User: The target is a stress-response A/B barrel domain-containing protein from leotiomyceta.

Target sequence: MLRVPKMAPIERITLFKVPKAEDRARILEQYKVLAKTAVKDGKPYILSAAAGESFPDPRNRGFNISVKTTFASMEDMEYYDKECEAHKALKAVAGPAKEDVLTTYFESVL

Starting antibody Fv, numbered sequentially along its heavy chain (HC) and light chain (LC): VH: QVQLVQSGAEVKKPGASVKVSCKAFGYTFTTDFIHWVRQAPGQGLEWVGWIYIEFPIINYAQKFQGRVTMTRDTSISTAYMELSRLRSDDTAVYYCARERVDEEAFDIWGQGTMVTVSS VL: DIQMTQSPSSVSASVGDRVTIACRASESISDSLNWYQQRPGKAPQLLIYAASNLASGVPSRFSGSGSGTDFTLTINSLQPEDFATYYCQQTYEAPETFGGGTKLEIK

Modelled complex:
Amino acid sequence: MLRVPKMAPIERITLFKVPKAEDRARILEQYKVLAKTAVKDGKPYILSAAAGESFPDPRNRGFNISVKTTFASMEDMEYYDKECEAHKALKAVAGPAKEDVLTTYFESVL
Amino acid sequence: QVQLVQSGAEVKKPGASVKVSCKAFGYTFTTDFIHWVRQAPGQGLEWVGWIYIEFPIINYAQKFQGRVTMTRDTSISTAYMELSRLRSDDTAVYYCARERVDEEAFDIWGQGTMVTVSS
Amino acid sequence: DIQMTQSPSSVSASVGDRVTIACRASESISDSLNWYQQRPGKAPQLLIYAASNLASGVPSRFSGSGSGTDFTLTINSLQPEDFATYYCQQTYEAPETFGGGTKLEIK
């Protein structure tokens, strides 16, 4: 049986600087449901996600929420940014609460 | 004390609509999913869709797209399912069920609402 | 859509018997499988979640096993209250489909 080769996934790191603990908890609650609620044509499209409050470490540079999301393609990541209702809901919670955010994305060399 | 209580039985004619309510008691309504599942007489369970209450975010089975609307009113802890353009094969018991975040299972079910569609 | 196939569709058994019910998914669902019990005229009740975890308040004579595509519900030492219909459900992707059910009847 011939299968179409899988494109390399896109890994995405998002770090938030969120001063208030109740805001951090609220943001993390959104990430708890993200894998199920983020749908494209009714189907989940985020391959995997991890999110948590960062352990204290001076190297954090004040960023205290760490998030990793994995997408099958750049197209799916663009959908996440532009169309996804679950991500829109997350941004509505995170936007007013964050002091800073860093987002970077890549294909893994491993 | 945690429970879901549904509205009473409905009898409808083909072409009409029905709206079933599901009221939550004893837990924080806004942080969970409500699923709707139906069961035709003598038949198995059929998933209709879910609503994540807080925002809301909604996902319907493709079979029901265009005929089903799921809503909620958080001020009274109530979810609703409306099914339009009813047909005789929509005759079923309609259940609501709670799924807690990260459990991926329907741990509390409503008692069911019989919807009968007859000419 | 992921199809869930249950077997058998019905089984006759006696109090004290051991019964095994199978559920097969049309594609891998990891461990995202639940089992429900439905007594006549009642709503379904959760028995097993994530393939093998016993729900709160469910007797230990119920157990679940499997991963991927093949799953099993086992009931040891049947009791009179266990005569009901049993459904598996996948929660891996929408639509969150159920198996066709297995009716457990008294012999």
């Amino acid at each position: 049986m011939l299968r179409v080769p899988k494109m390399a996934p896109i890994e995405r790191i998002t770090l938030f600087k969120v001063p208030k603990a109740e805001d951090r908890a609220r943001i993390l609650e959104q990430y708890k449901v993200l894998a199920k609620t983020a749908v494209k044509d009714g189907k989940p499209y985020i391959l995997s996600a991890a999110a948590g409050e960062s352990f204290p470490d001076p190297r954090n540079r004040g960023f205290n929420i760490s998030v990793k999301t994995t997408f099958a393609s750049m197209e799916d990541m663009e959908y996440y940014d532009k169309e996804c209702e679950a991500h829109k809901a997350l941004k509505a919670v995170a936007g007013p609460a964050k002091e800073d955010v860093l987002t970077t994305y890549f294909e893994s060399v491993l | 004390q945690v429970q879901l209580v549904q509205s009473g039985a409905e009898v409808k004619k083909p072409g009409a609509s029905v709206k079933v309510s599901c009221k939550a008691f004893g837990y924080t309504f806004t942080t969970d999913f409500i699923h709707w599942v139906r069961q035709a007489p003598g038949q198995g369970l059929e998933w209709v869709g879910w609503i994540y209450i807080e925002f809301p975010i909604i996902n319907y089975a493709q079979k029901f797209q265009g005929r089903v609307t799921m809503t909620r009113d958080t001020s009274i802890s109530t979810a609703y399912m409306e099914l339009s353009r009813l047909r005789s094969d929509d005759t079923a018991v309609y259940y609501c069920a709670r799924e807690r975040v990260d459990e991926e299972a329907f741990d509390i079910w409503g008692q069911g609402t019989m919807v009968t569609v007859s000419s | 859509d992921i199809q869930m196939t249950q077997s058998p569709s019905s089984v006759s058994a006696s109090v004290g018997d051991r019964v095994t019910i199978a559920c097969r998914a049309s594609e891998s669902i990891s461990d995202s499988l639940n089992w429900y019990q439905q007594r006549p005229g009642k709503a379904p009740q959760l028995l097993i979640y994530a393939a093998s975890n016993l729900a709160s308040g469910v007797p230990s004579r119920f157990s679940g096993s499997g991963s991927g595509t093949d799953f099993t519900l086992t009931i040891n030492s049947l009791q009179p209250e266990d005569f009901a219909t049993y459904y598996c459900q996948q929660t891996y992707e929408a639509p969150e489909t159920f198996g066709g059910g297995t009716k457990l009847e008294i012999k």

Advisor: Every effect on binding described here, like every structure, is predicted by computation rather than measured.

User: What does HC p.Asn59Glu + HC p.Val101Asp + LC p.Ala94Trp do?

Advisor: This variant is expected to be a weaker binder than the start. Originally, HC Asn59 hydrogen-bonds to the backbone of target Gly42, HC Val101 rests against target Lys32 and Val33, and the LC Ala94 backbone hydrogen-bonds to target Lys43. Added charge or bulk could disturb these contacts, but the variant has no reliable pose, and no single edit can be blamed.

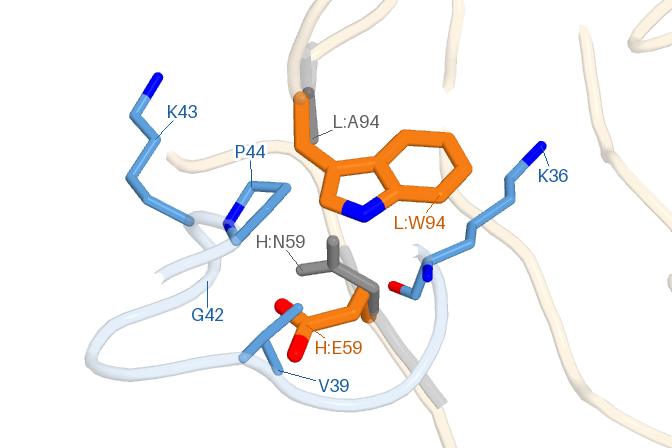
LC p.Ala94Trp + HC p.Asn59Glu overlaid on the earlier pose near target Gly42 and Lys43, with old side chains gray, new ones orange and target residues blue. Only one of the repeated predictions is pictured each time, with dashes for its possible hydrogen bonds; some don't hold up in repeat predictions, and the text doesn't count them.

User: What about HC p.Trp50Tyr + HC p.Ile57Trp + LC p.Glu96Asp?

Advisor: The predicted effect is negative. In the start, HC Trp50 lies against target Lys36 and Thr37, HC Ile57 meets target Thr37 and Ala86, and LC Glu96 forms a salt bridge with target Lys36. The shorter aspartate might not reach that lysine, though the new geometry is uncertain and the other edits may matter too.

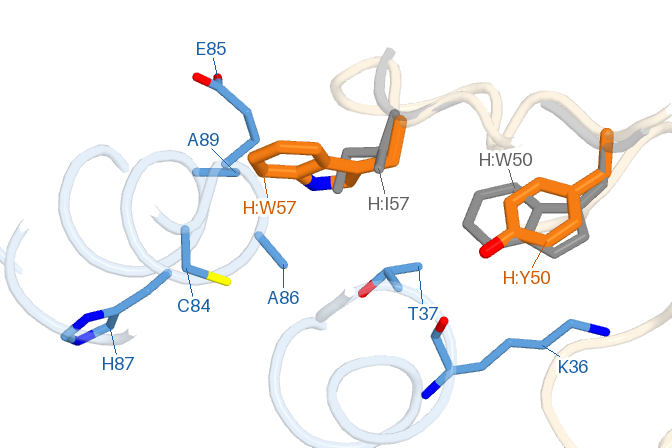
HC p.Ile57Trp + HC p.Trp50Tyr overlaid on the earlier pose near target Lys36, Thr37 and Ala86.

User: And HC p.Phe33Tyr?

Advisor: It is expected to reduce affinity. HC Phe33, in CDR-H1, sits against target Val33, Lys36 and Thr37. The variant cannot be placed confidently, but an added hydroxyl may be hard to accommodate there.

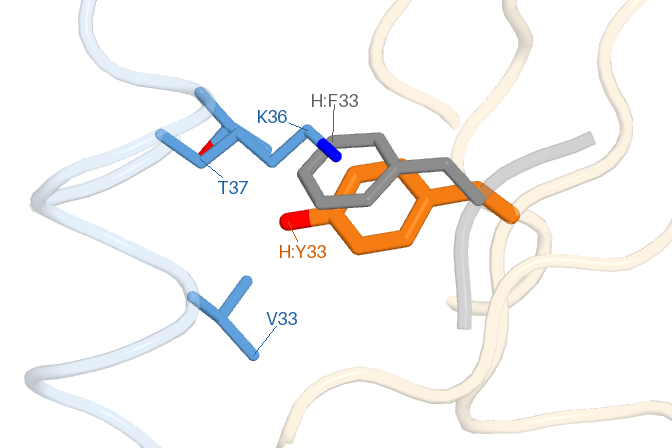
HC p.Phe33Tyr beside target Val33, Lys36 and Thr37.

User: How does HC p.Tyr52Phe fare?

Advisor: The modelled interaction gets weaker. HC Tyr52, in CDR-H2, covers target Val33 and Thr37. Phenylalanine keeps the ring, which suggests the hydroxyl matters, but there is no dependable pose to show why.

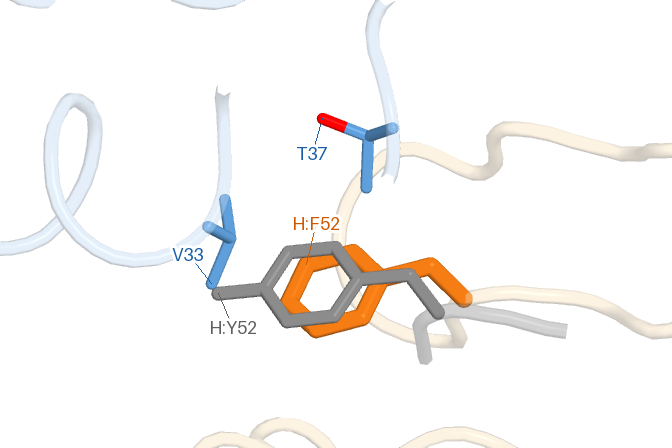
HC p.Tyr52Phe beside target Val33 and Thr37.

User: What happens with HC p.Phe33Leu + HC p.Tyr52Gly + HC p.Glu54Gly?

Advisor: The combination is predicted to be deleterious. It removes aromatic rings that lay against target Val33 and Thr37, while HC Glu54 only grazed target Gln30. The glycines may also loosen CDR-H2, although the new contacts are unresolved.

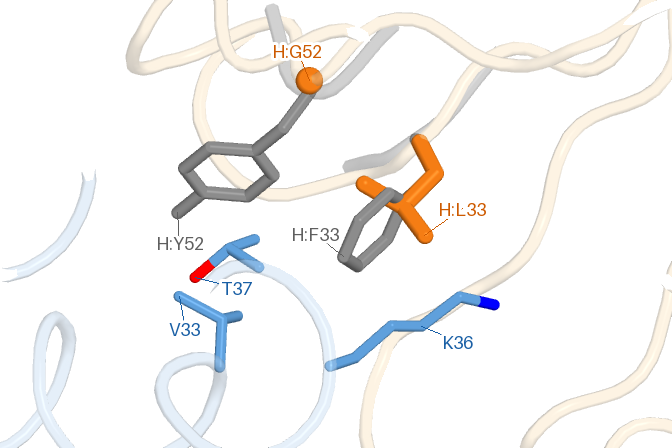
HC p.Phe33Leu + HC p.Tyr52Gly overlaid on the earlier pose near target Val33, Lys36 and Thr37.

User: And HC p.Tyr52Trp?

Advisor: This is expected to be a weaker binder. No trustworthy pose emerges, but the larger ring may fit target Val33 and Thr37 less well than tyrosine does.

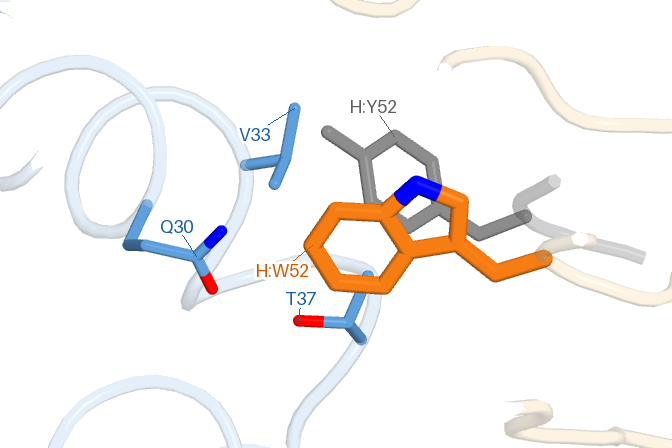
HC p.Tyr52Trp beside target Gln30, Val33 and Thr37.

User: What does HC p.Ile57Trp do alone?

Advisor: Its predicted effect is negative, so the start remains the current lead. Tryptophan may be too bulky for the spot isoleucine fills by target Thr37 and Ala86, though its placement is uncertain.

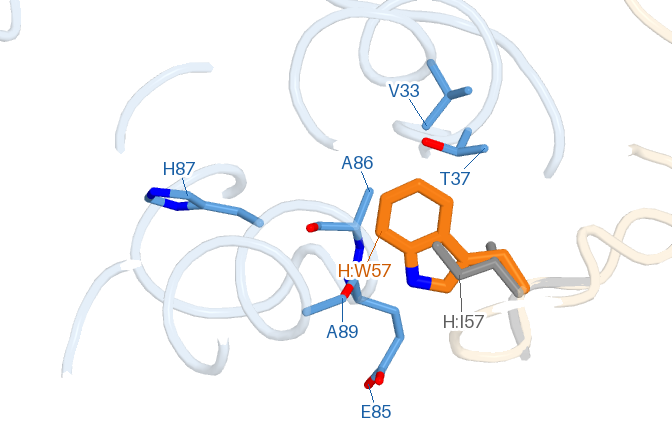
HC p.Ile57Trp overlaid on the earlier pose near target Thr37, Glu85 and Ala86.

User: And HC p.Phe33Leu alone?

Advisor: It is expected to enhance affinity, and the variant becomes the current lead. Leucine keeps the contact with target Lys36 but gives up target Val33 and Thr37. Elsewhere, HC Ile57 reaches target Glu85, while HC Trp50 loses target Lys36. A smaller hydrophobic side chain may let the surfaces settle differently. The earlier setback involving this edit therefore probably depended on the glycines.

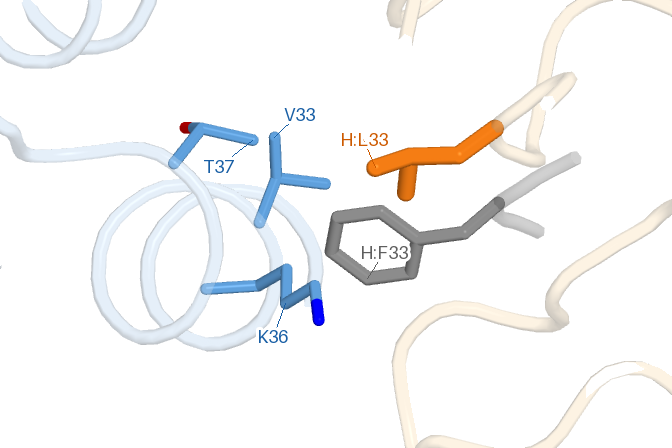
HC p.Phe33Leu beside target Val33, Lys36 and Thr37.

User: On that lead, what does HC p.Ile57Leu do?

Advisor: The modelled interaction gets much weaker. Isoleucine touched target Thr37, Glu85 and Ala86, and the leucine variant has no reliable pose. Moving the side-chain branch may alter the fit, but the contacts do not explain so large an effect.

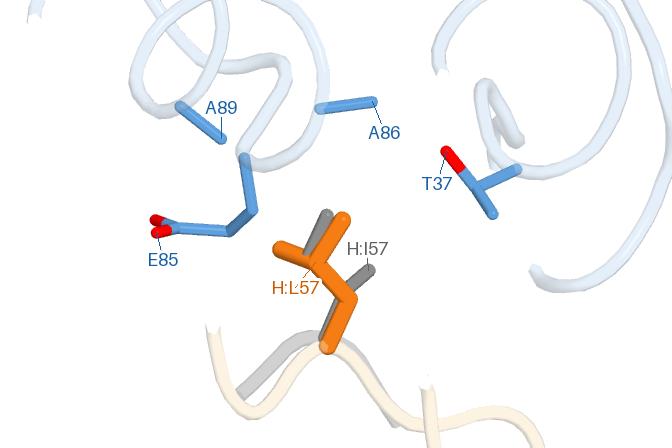
HC p.Ile57Leu beside target Thr37, Glu85, Ala86 and Ala89.

User: What about HC p.Pro56Ala + HC p.Ile57Leu + LC p.Tyr92Glu?

Advisor: Together they are predicted to be beneficial, and all are carried forward. HC Leu57 keeps isoleucine's contacts and adds target Ala89. HC position 56 makes no steady contact before or after, and LC position 92 loses a faint touch on target Pro44. HC Glu54 gains a salt bridge with target Arg26, while HC Phe55 leaves target Gln30. Removing the neighbouring proline may let the loop accommodate leucine, but no variant isolates that.

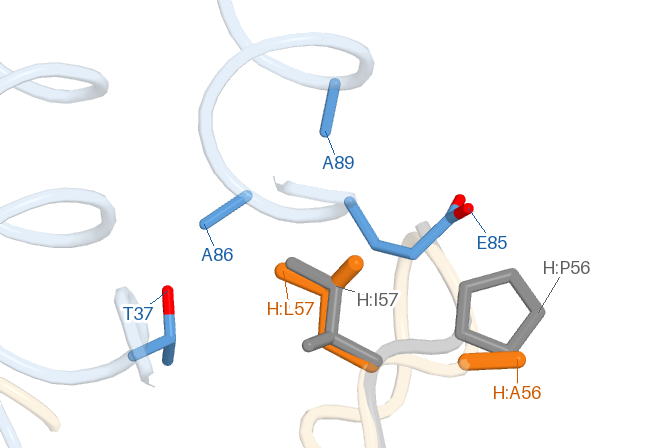
HC p.Ile57Leu + HC p.Pro56Ala near target Thr37, Glu85, Ala86 and Ala89.

User: How does HC p.Glu104Asn fare?

Advisor: This variant is expected to be a stronger binder and becomes the current lead. In CDR-H3, glutamate only brushed target Lys36, whereas asparagine hydrogen-bonds to it. With acidic binder residues already near that lysine, a short neutral partner may suit it better than another charge.

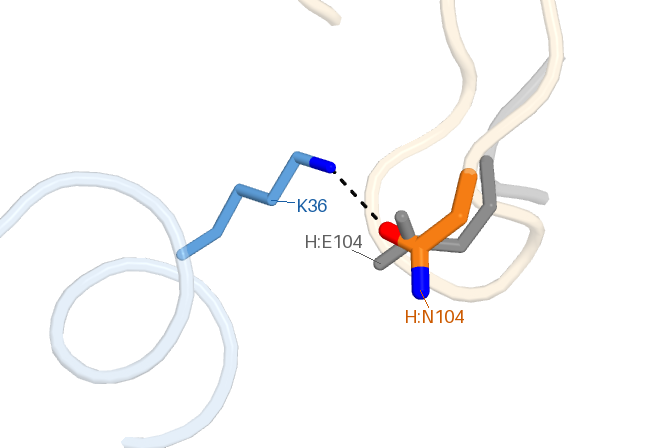
HC p.Glu104Asn beside target Lys36.

User: And HC p.Tyr52His + HC p.Asp102Thr + LC p.Ala94Val?

Advisor: The set is expected to reduce affinity. HC His52 keeps target Val33 but loses Thr37. HC Thr102 escapes aspartate's like-charge encounter with target Glu29, but trades a salt bridge with target Lys32 for simple packing. LC Val94 meets target Pro44, where alanine had come to only skim target Gly42 and Lys43. The losses plausibly outweigh the gains.

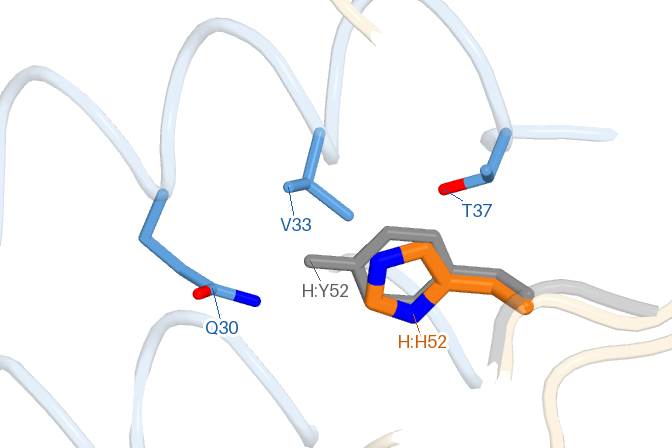
HC p.Tyr52His beside target Gln30, Val33 and Thr37.

User: What comes of HC p.Thr28Asp + HC p.Phe106Leu + LC p.Ser30Arg?

Advisor: The modelled interaction gets stronger, making this the current lead. None of these positions steadily touches the target before or after. However, HC Trp50 regains its packing against target Lys36 and LC Glu96 its salt bridge to it, while HC Asn59 loses a contact with target Val39. The effect seems indirect and cannot be assigned to one edit.

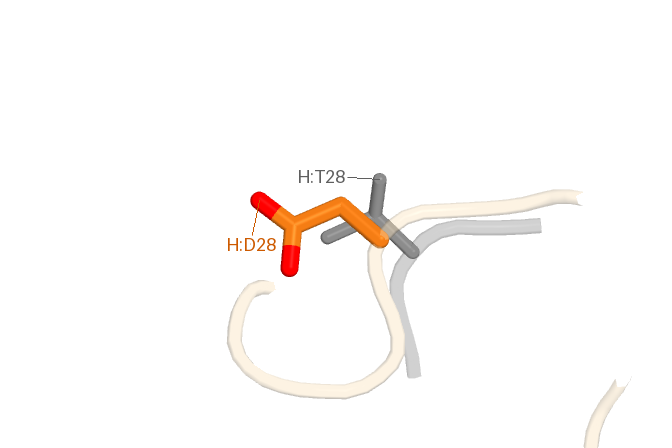
HC p.Thr28Asp, with no target residue close enough to draw.

User: What about LC p.Ser32Asn?

Advisor: It is predicted to be neutral and is not kept. Neither residue at this CDR-L1 position holds a contact with the target.

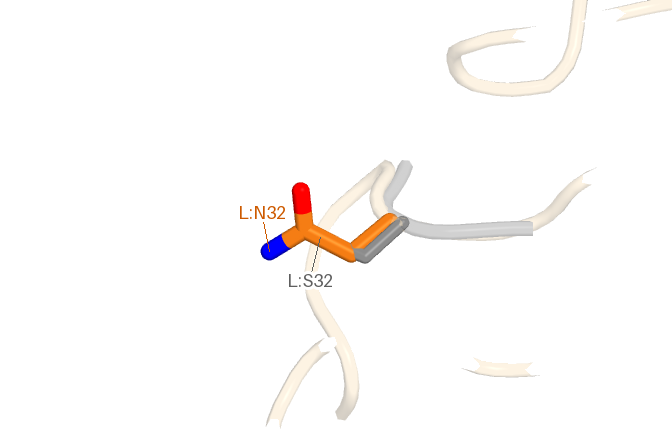
LC p.Ser32Asn, with no target residue nearby.

User: And HC p.Thr31His?

Advisor: The modelled interaction is about unchanged, so the current lead stays. Despite lying in CDR-H1 near HC Leu33, neither side chain engages the target steadily.

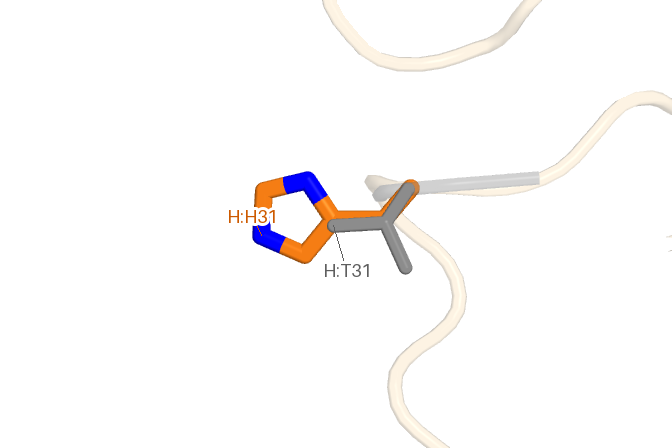
HC p.Thr31His, with no target residue in range.

User: What does LC p.Ala55Gly do?

Advisor: The predicted effect is negligible, and alanine stays. This CDR-L2 position has no lasting target contact with or without its methyl group.

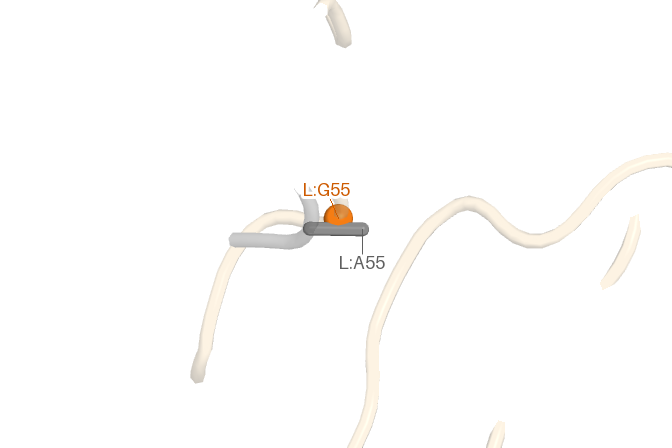
LC p.Ala55Gly, with no target residue close by.

User: How about HC p.Glu103Ile + LC p.Asn53Ser + LC p.Ala55Gly?

Advisor: Affinity is expected to stay about the same, so these are not kept. None of the positions contacts the target steadily in either form. HC Tyr52 and HC Glu54 gain hydrogen bonds to target Gln30, which may merely replace bonds to water.

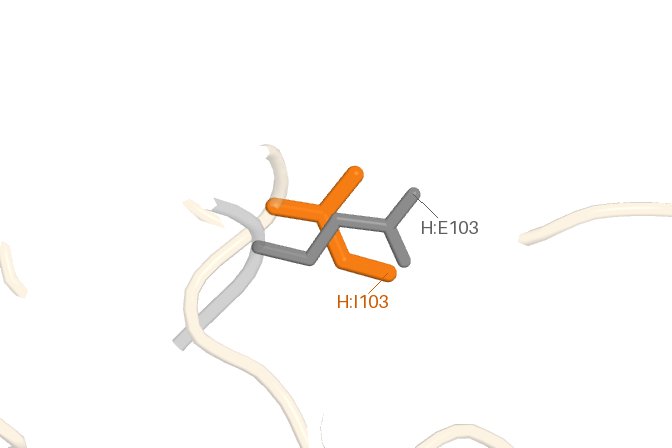
HC p.Glu103Ile, with no target residue near enough to show.

User: And HC p.Trp50Asp + HC p.Glu54Gln + LC p.Pro95Asp?

Advisor: This variant is expected to be a far weaker binder. It removes the HC Trp50 ring from target Lys36 and Thr37, neutralizes the partner of target Arg26, and replaces a proline that lightly touched target Lys43. Lost packing and charge pairing are plausible causes, but no reliable pose confirms either.

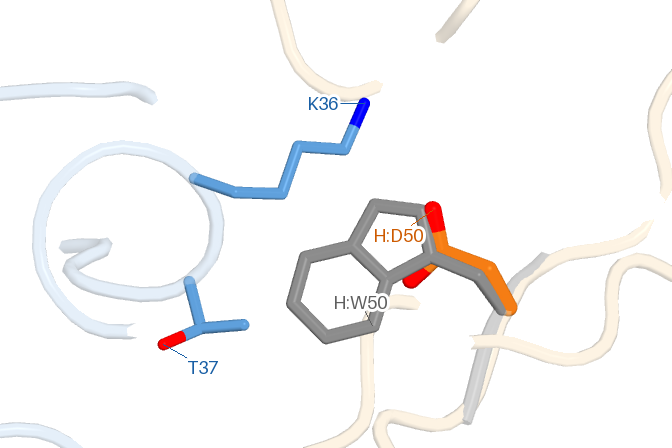
HC p.Trp50Asp overlaid on the earlier pose near target Lys36 and Thr37.

User: Which design comes out best overall?

Advisor: The current lead, carrying HC p.Thr28Asp + HC p.Phe33Leu + HC p.Pro56Ala + HC p.Ile57Leu + HC p.Glu104Asn + HC p.Phe106Leu + LC p.Ser30Arg + LC p.Tyr92Glu. It is expected to be a far stronger binder than the start, with moderate confidence in its modelled interface.

Its sequence: VH: QVQLVQSGAEVKKPGASVKVSCKAFGYDFTTDLIHWVRQAPGQGLEWVGWIYIEFALINYAQKFQGRVTMTRDTSISTAYMELSRLRSDDTAVYYCARERVDENALDIWGQGTMVTVSS VL: DIQMTQSPSSVSASVGDRVTIACRASESIRDSLNWYQQRPGKAPQLLIYAASNLASGVPSRFSGSGSGTDFTLTINSLQPEDFATYYCQQTEEAPETFGGGTKLEIK

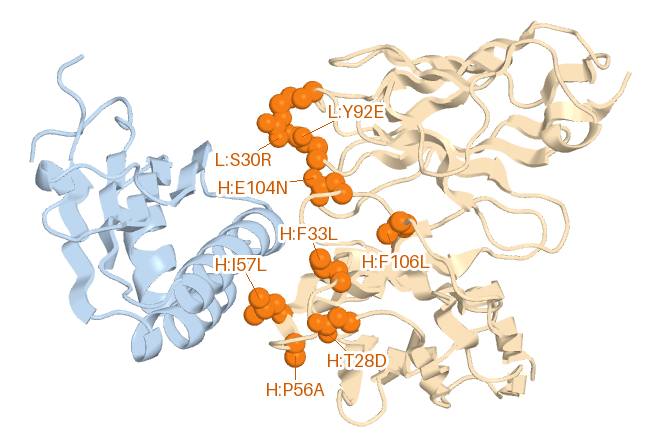
The whole final complex, with the target pale blue, the binder pale orange and side chains that differ from the start as orange spheres.

User: What does this target want from a binder?

Advisor: The predictions favor surrounding target Lys36, which sits on a helix, with packing from HC Leu33 and Trp50, salt bridges from HC Glu99 and LC Glu96, and a hydrogen bond from HC Asn104.

Nearby helical surfaces take aromatic or aliphatic side chains: HC Tyr52 on target Val33 and Thr37, HC Val101 on target Lys32 and Val33, HC Phe55 on target Ala89 and Val93, and HC Leu57 between target Thr37 and the Ala86 region. Around these, HC Glu54 pairs with target Arg26, LC Asp1 and Glu93 pair with target Lys43, and HC Asn59 and LC Ala94 hydrogen-bond to the target loop at Gly42 and Lys43.

The predictions favor leucine over the aromatics tried at HC 33, and keeping tyrosine at HC 52. They disfavor tryptophan at HC 57, and accept leucine there only with its accompanying edits. Replacing HC Trp50 also looks unfavorable, though it is tested only in combinations. Single edits away from the contacts change little, while a combination there may help indirectly.